Side-chain changes in a minibinder against a CoA-binding protein

The binder covered a mixed surface on a CoA-binding protein from the Terrabacteria group: an exposed stretch of backbone running from a loop into a strand, and beside it a hydrophobic face of the N-terminal helix. All structures here were predicted, and every binding outcome was computed from those models rather than measured.

Target sequence: MTRTLSRDFTALFAPRSVAVIGASNDHRKYGNWLSAQALRMTGERQVHLVNKRGESVLGQVPLRSLSDLNEAIDLAVITVPVNAFEDAVDDALAAGAGAIVGVTAGFAELGPDGKAIQDRLVRKIRDAGAMLLGPNCLGISDSTTQLTLASNPLPAGRVS

Starting 81-residue binder: MIPPGNLVIEREDNSITVRVYDPDSDSGYRDLGELEYDDDSDESLDDDALDDLFEENPNGFRSAEDFIEFLRDLLEYVRSR

Modelled complex:
């Protein structure tokens, strides 16, 4: 359905607000890299860092959950480990996310059991009216909207 | 056995570029294809590479055809803005 997807493209490539779920100070994690990238976009859009522990990330006080935010978000970038991914999806969808970029790995690429979990999560996201790019994705960029949320792959030590 | 690819979608002024992680390349990425706004053709997409990518890392798409349709819908969206 092309018309149903058109609103999702705005949230994905021209978001007014971005949340990084799984923000981290650990330089080996995508959550560190993507948080740094997102913070460079605060002149263009609202940026929210989310960390369940509430620990300061890159000098910012994060939200523990998007439920603490009094406004909807457009784009959620999810970098949490695989076992926390669905909780992060639920958090993003409850916050009204129109698009999710799932950096988290450990689903369909590991075999049929992972594929079954991924297919269920894709259906959940799609049934809520949101778009998913990923999981196991390194991001997106758009020079026309000054969006830069594409990580360089790191072969060792980098986890989602 | 092909290592799983990590997908990146990049939009530029006149094009959308689809890239995948490639540790053997100088940039760390290999281009799978490019869609230009003034060209309705999707011949720039590497269908064999997209099939390999989705076999090992579906990224929430069911097939290379599903991903190509997503990109065509994205092009229509940007043209209508």
């Amino acid at each position: 359905m092309t018309r149903t997807l058109s609103r999702d493209f705005t949230a994905l490539f021209a978001p007014r607000s971005v949340a990084v779920i799984g923000a981290s100070n650990d330089h080996r994690k995508y959550g560190n890299w993507l948080s740094a990238q997102a913070l460079r976009m605060t002149g263009e859009r609202q940026v929210h860092l989310v960390n369940k522990r509430g620990e300061s990330v890159l000098g910012q006080v994060p939200l523990r959950s998007l439920s603490d935010l009094n406004e909807a978000i457009d784009l959620a970038v999810i970098t949490v480990p695989v076992n926390a991914f669905e909780d992060a999806v639920d958090d993003a969808l409850a916050a009204g996310a129109g698009a999710i970029v799932g950096v988290t790995a450990g689903f369909a690429e590991l075999g049929p059991d992972g594929k079954a979990i991924q297919d269920r999560l894709v259906r959940k996201i799609r049934d809520a009216g949101a778009m998913l790019l990923g999981p196991n994705c390194l991001g997106i960029s758009d020079s026309t909207t000054q969006l830069t949320l594409a990580s360089n792959p790191l072969p060792a030590g980098r986890v989602s | 056995m092909i290592p799983p690819g990590n997908l990146v979608i990049e939009r530029e002024d006149n094009s959308i570029t689809v890239r995948v992680y490639d540790p053997d390349s100088d940039s760390g990425y290999r281009d799978l294809g490019e869609l230009e706004y003034d060209d309705d053709s999707d011949e720039s997409l590497d269908d064999d590479a997209l099939d390999d990518l989705f076999e090992e890392n579906p990224n929430g798409f069911r097939s290379a055809e599903d991903f190509i349709e997503f990109l065509r819908d994205l092009l229509e969206y940007v043209r209508s803005r």

The binder's first strand paired with target residues L138 to S143, its second helix lay against target F9 and F13, and its loop at 57 to 61 met target G134 to N136. Each step was compared with the reference, the best design up to then, beginning with this one.

G28V/D73I was predicted to bind more weakly. Binder G28, in a loop, had only grazed target P153, while D73 in the second helix had rested against target F9. The variant could not be placed reliably on the target, so neither its contacts nor the responsible substitution could be identified.

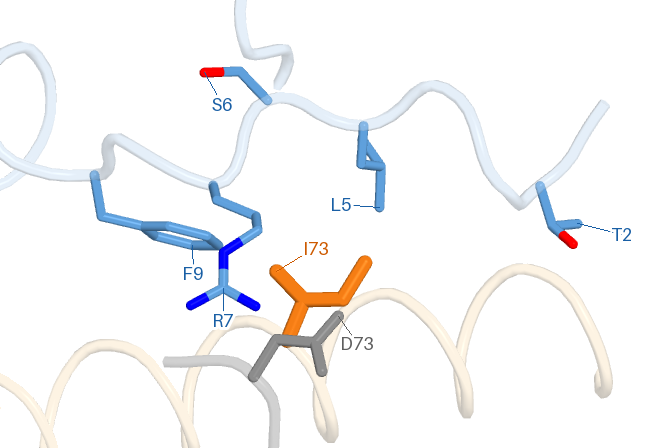
D73I near target L5, S6 and F9, with the old side chain gray, the new one orange and target residues blue. The close-ups each come from a single predicted structure, whose polar contacts are dashed; the text goes by what most predictions agree on, which may be fewer bonds.

With E10R/F61L, predicted affinity decreased. Binder E10 in the first strand had made little contact with target S141, and F61 in the loop had leaned on target L133. A smaller leucine might have filled that space less well, but the modelled placement was uncertain and the charge reversal could also have mattered.

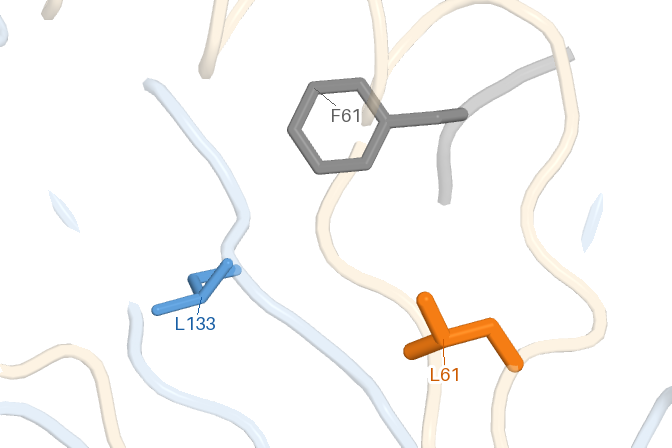
F61L beside target L133, with the variant overlaid on the earlier design's pose.

R11I was predicted to bind far more tightly and became the reference. In the first strand, arginine had formed a salt bridge with target D142. Isoleucine gave that up but kept the backbone hydrogen bonds to S141 and S143, still touched D142, and reached target F13. A β-branched hydrophobic residue suits a strand and probably complemented the phenylalanine better. Elsewhere, binder R81 took over the salt bridge to D142 and hydrogen-bonded to target T144, while binder I2 met target L110, so the benefit may not have been purely local.

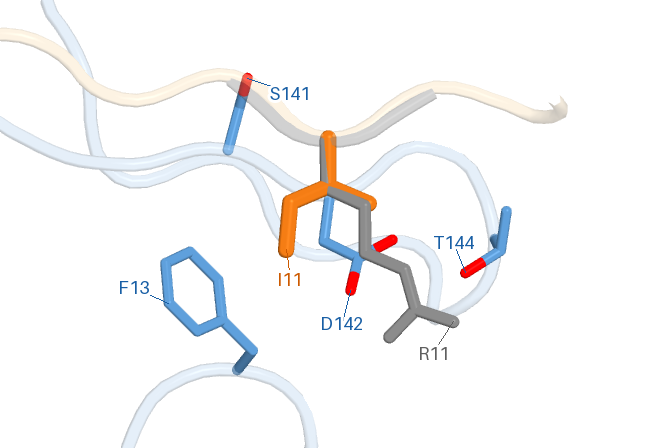
R11I among target F13, S141, D142 and T144.

N6K/N59Q increased predicted affinity and was carried forward. Just before the first strand, K6 kept the asparagine's contacts with target N136 and L138, added packing against N136 and C137, and hydrogen-bonded to the backbone of V103. In the other loop, Q59 traded hydrogen bonds with the target's G134 to N136 backbone for packing against N136 and C137. Binder N57 also gained contacts with N136, although I2 left L110. The longer side chains plausibly covered this target loop better, but their contributions could not be separated.

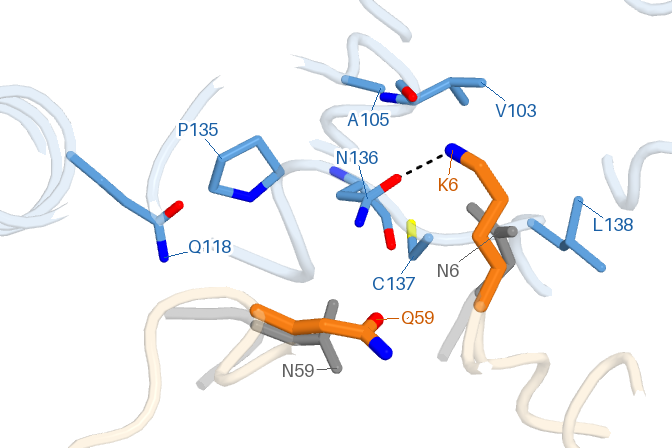
N6K and N59Q around target V103, N136, C137 and L138.

L74I was predicted to bind more weakly. Both side chains touched target F9 and F13 from the second helix, and the one contact lost was remote, between binder Q59 and target C137. The contacts offered little explanation, though isoleucine's β-branch is generally less comfortable in a helix.

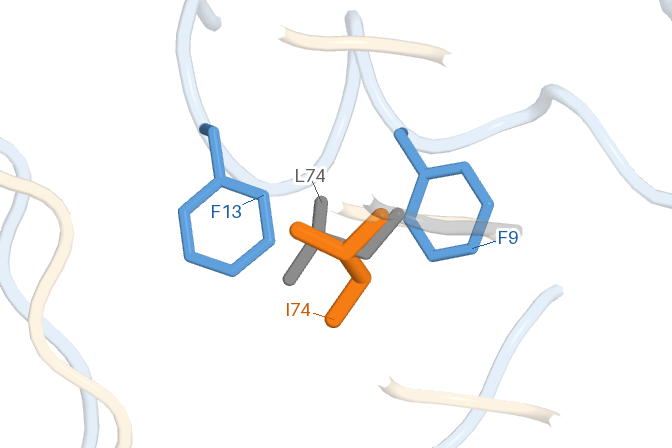
L74I facing target F9 and F13.

Predicted affinity decreased with Q59E. Glutamine had nestled against target N136 and C137, whereas glutamate only brushed G134 to N136. Binder L7, I11 and N57 also lost hydrogen bonds to target G139, S143 and N136, respectively. Since the two side chains are similar in size, the likely problem was a negative charge that is costly to shield from water.

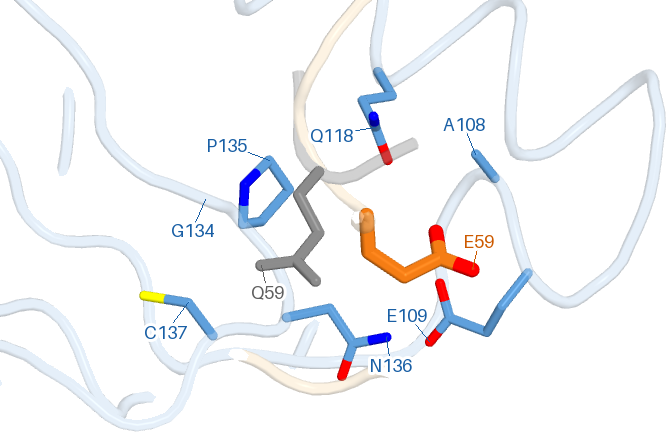
Q59E by target G134, P135, N136 and C137.

Y29L left predicted affinity about the same, and was not kept. From the third strand, leucine contacted target P153 as tyrosine had, although binder L7 lost its backbone hydrogen bond to target G139. An aromatic ring seemed dispensable here.

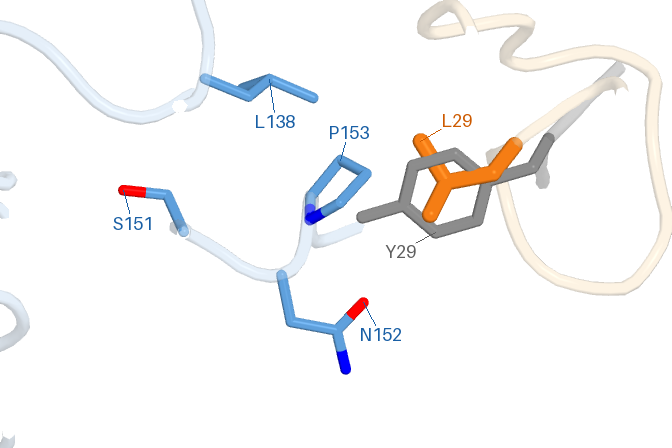
Y29L near target L138 and P153.

The pair F70Q/D73E was predicted to bind more weakly. In the second helix, F70 had covered target F9 and M131, but glutamine scarcely reached F9. E73 kept the aspartate's contact with F9 and added target L5. Loss of hydrophobic cover at 70 was the more natural explanation, though neither substitution was tried alone.

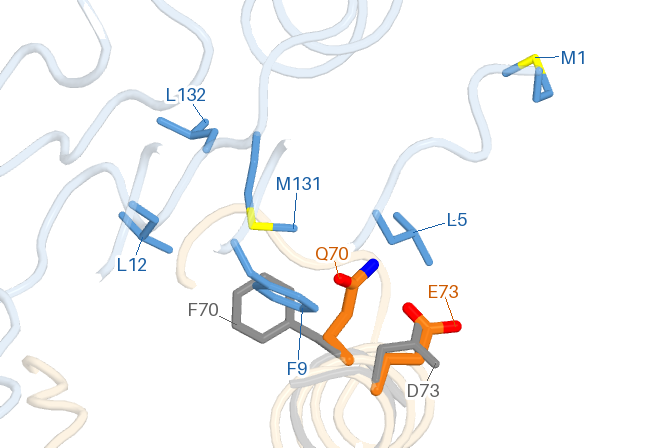
F70Q and D73E near target L5, F9 and M131.

For Y77H, predicted affinity decreased. Further along that helix, tyrosine had lain against target F9 and T10 and hydrogen-bonded to T10. Histidine retained only F9, presumably because it was too short to stand in for the ring and hydroxyl together. Binder N57 and Q59 also lost some contact with target N136 and C137.

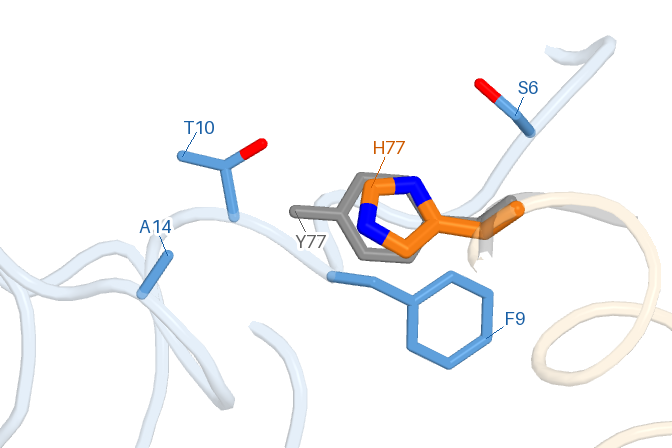
Y77H next to target F9 and T10.

V8L/E12S was predicted to bind more tightly and became the new reference. On the first strand, valine had touched only target L138, while leucine extended across L138, G139 and I140. In the following loop, serine gave up the glutamate's hydrogen bond to target S143 and made only glancing contact, and binder I11 also lost a hydrogen bond to S143. Wider hydrophobic coverage by L8 was a plausible cause, but removing the charge at 12 might have helped too.

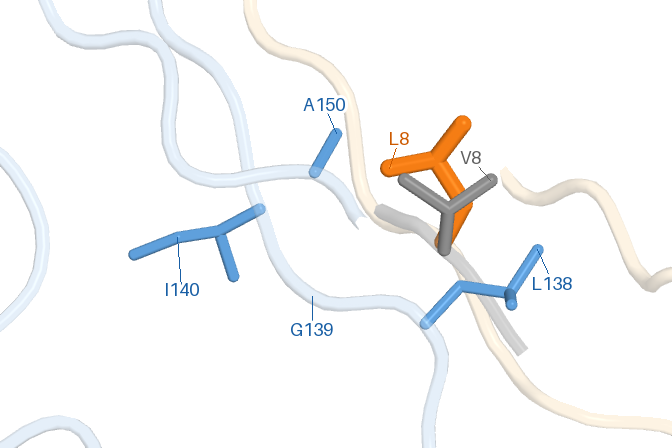
V8L against target L138, G139 and I140.

Predicted affinity decreased with I11T/D13Q. Threonine preserved the strand pairing and the F13 contact, and replaced packing against target D142 with hydrogen bonds to D142 and the S141 backbone. In the adjacent loop, where D13 had hardly met the target, Q13 hydrogen-bonded through its backbone to T144, which binder R81 now also leaned on. The added polar contacts did not compensate, consistent with position 11 preferring a hydrophobic side chain, although D13Q could have contributed.

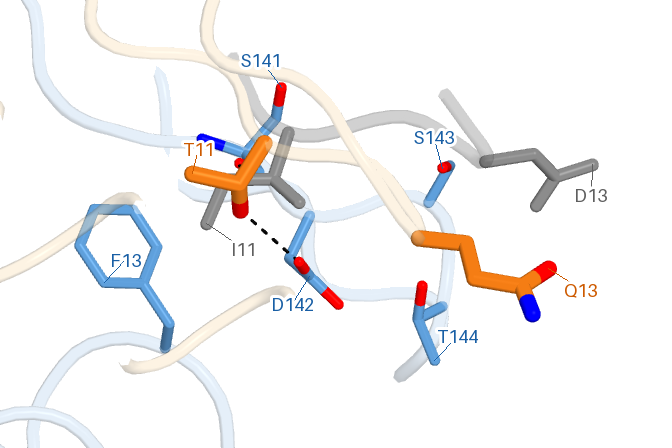
I11T and D13Q beside target F13, S141, D142 and T144.

S27D made no appreciable difference to predicted affinity, so the reference stayed. Neither residue at this loop position made a consistent contact with the target, which probably left the new charge in solvent.

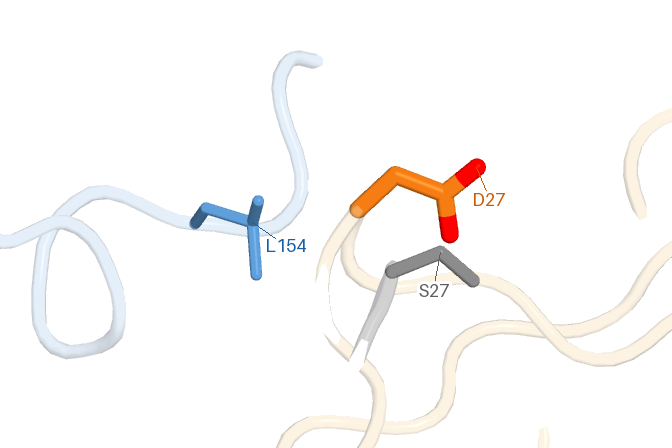
S27D with target L154.

P58K was predicted to bind more weakly. The loop proline had sat against target A108, whereas lysine only skimmed Q118. Neighbouring binder N57 lost its hydrogen bonds and packing with target N136, despite new contacts from binder Q59 to the N136 backbone and from D73 to target L5. Proline's rigidity may have been holding N57 in place.

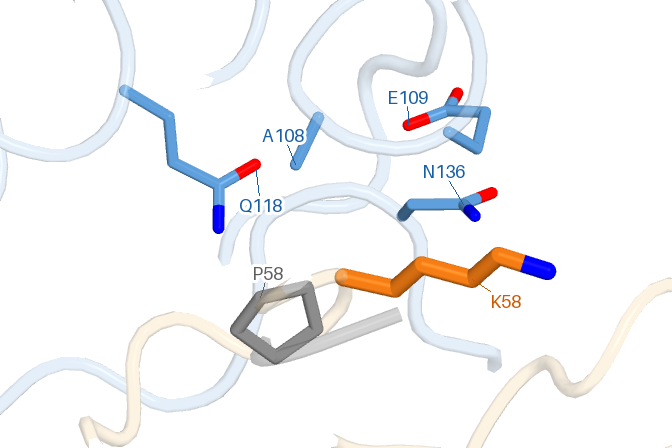
P58K near target A108, Q118 and N136.

With E56N, predicted affinity was essentially unchanged, and the substitution was dropped. This residue in the first helix had only marginal contact with target A108 and E109 before, and with E109 afterwards, so its charge apparently mattered little.

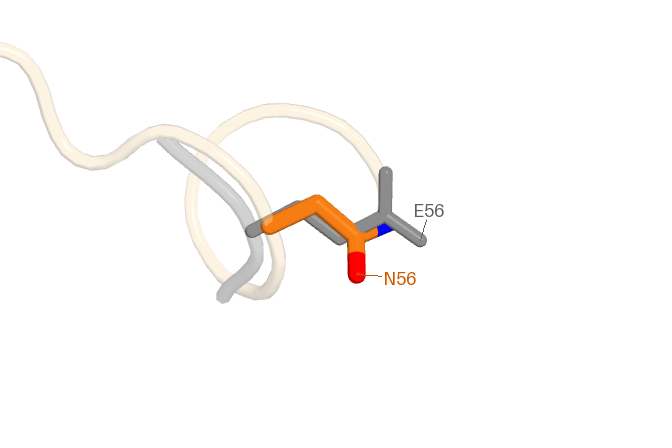
E56N, with no target residue close enough to be drawn.

N57D/D66E decreased predicted affinity. The loop aspartate kept a hydrogen bond to target N136 but lost the asparagine's packing and its bond to that residue's backbone, and it lay close to the like-charged target E109. Binder Q59 also lost its packing against N136. In the second helix, E66 formed a salt bridge with target R126, which D66 had scarcely reached. Repulsion and the missing amide donor at 57 may have outweighed that gain, though the substitutions were only tested together.

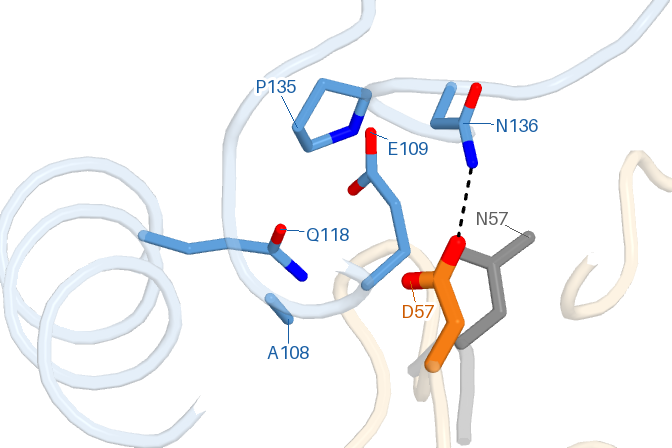
N57D near target E109 and N136.

The best design overall carried N6K/V8L/R11I/E12S/N59Q. It was predicted to bind far more tightly than the starting design, and its interface was modelled with confidence.

Final sequence: MIPPGKLLIEISDNSITVRVYDPDSDSGYRDLGELEYDDDSDESLDDDALDDLFEENPQGFRSAEDFIEFLRDLLEYVRSR

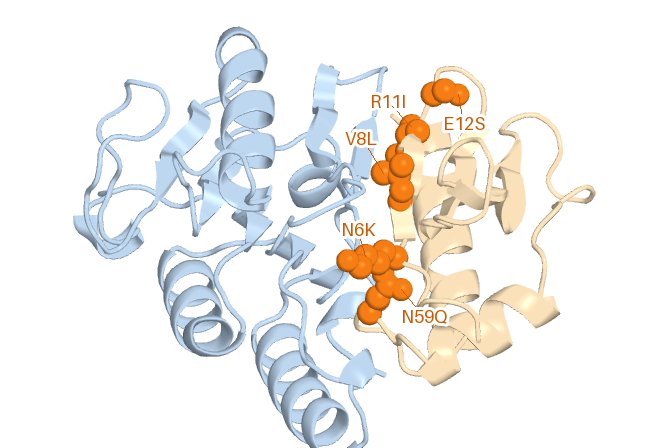
The final complex, with the target pale blue, the binder pale orange and side chains that differ from the start as orange spheres.

Taken together, the predictions favored a binder strand paired through its backbone with target L138 to S143 and carrying hydrophobic side chains: I9 and especially I11 toward target F13, and probably L8 over L138 to I140. Binder R81 supplied the partner for target D142. Against the target's N-terminal helix, they favored leucine at 74, tyrosine at 77 and, less certainly, phenylalanine at 70. Around target N136 and C137, they favored neutral amides at 57 and 59, proline at 58 and possibly a long lysine at 6, with F61 retained against L133. Positions 27, 29 and 56 tolerated the substitutions tried. The changes to avoid were negative charge at 59 and probably 57, loss of the proline, and smaller or more polar residues facing target F9 and F13, even when the variant gained hydrogen bonds or a salt bridge.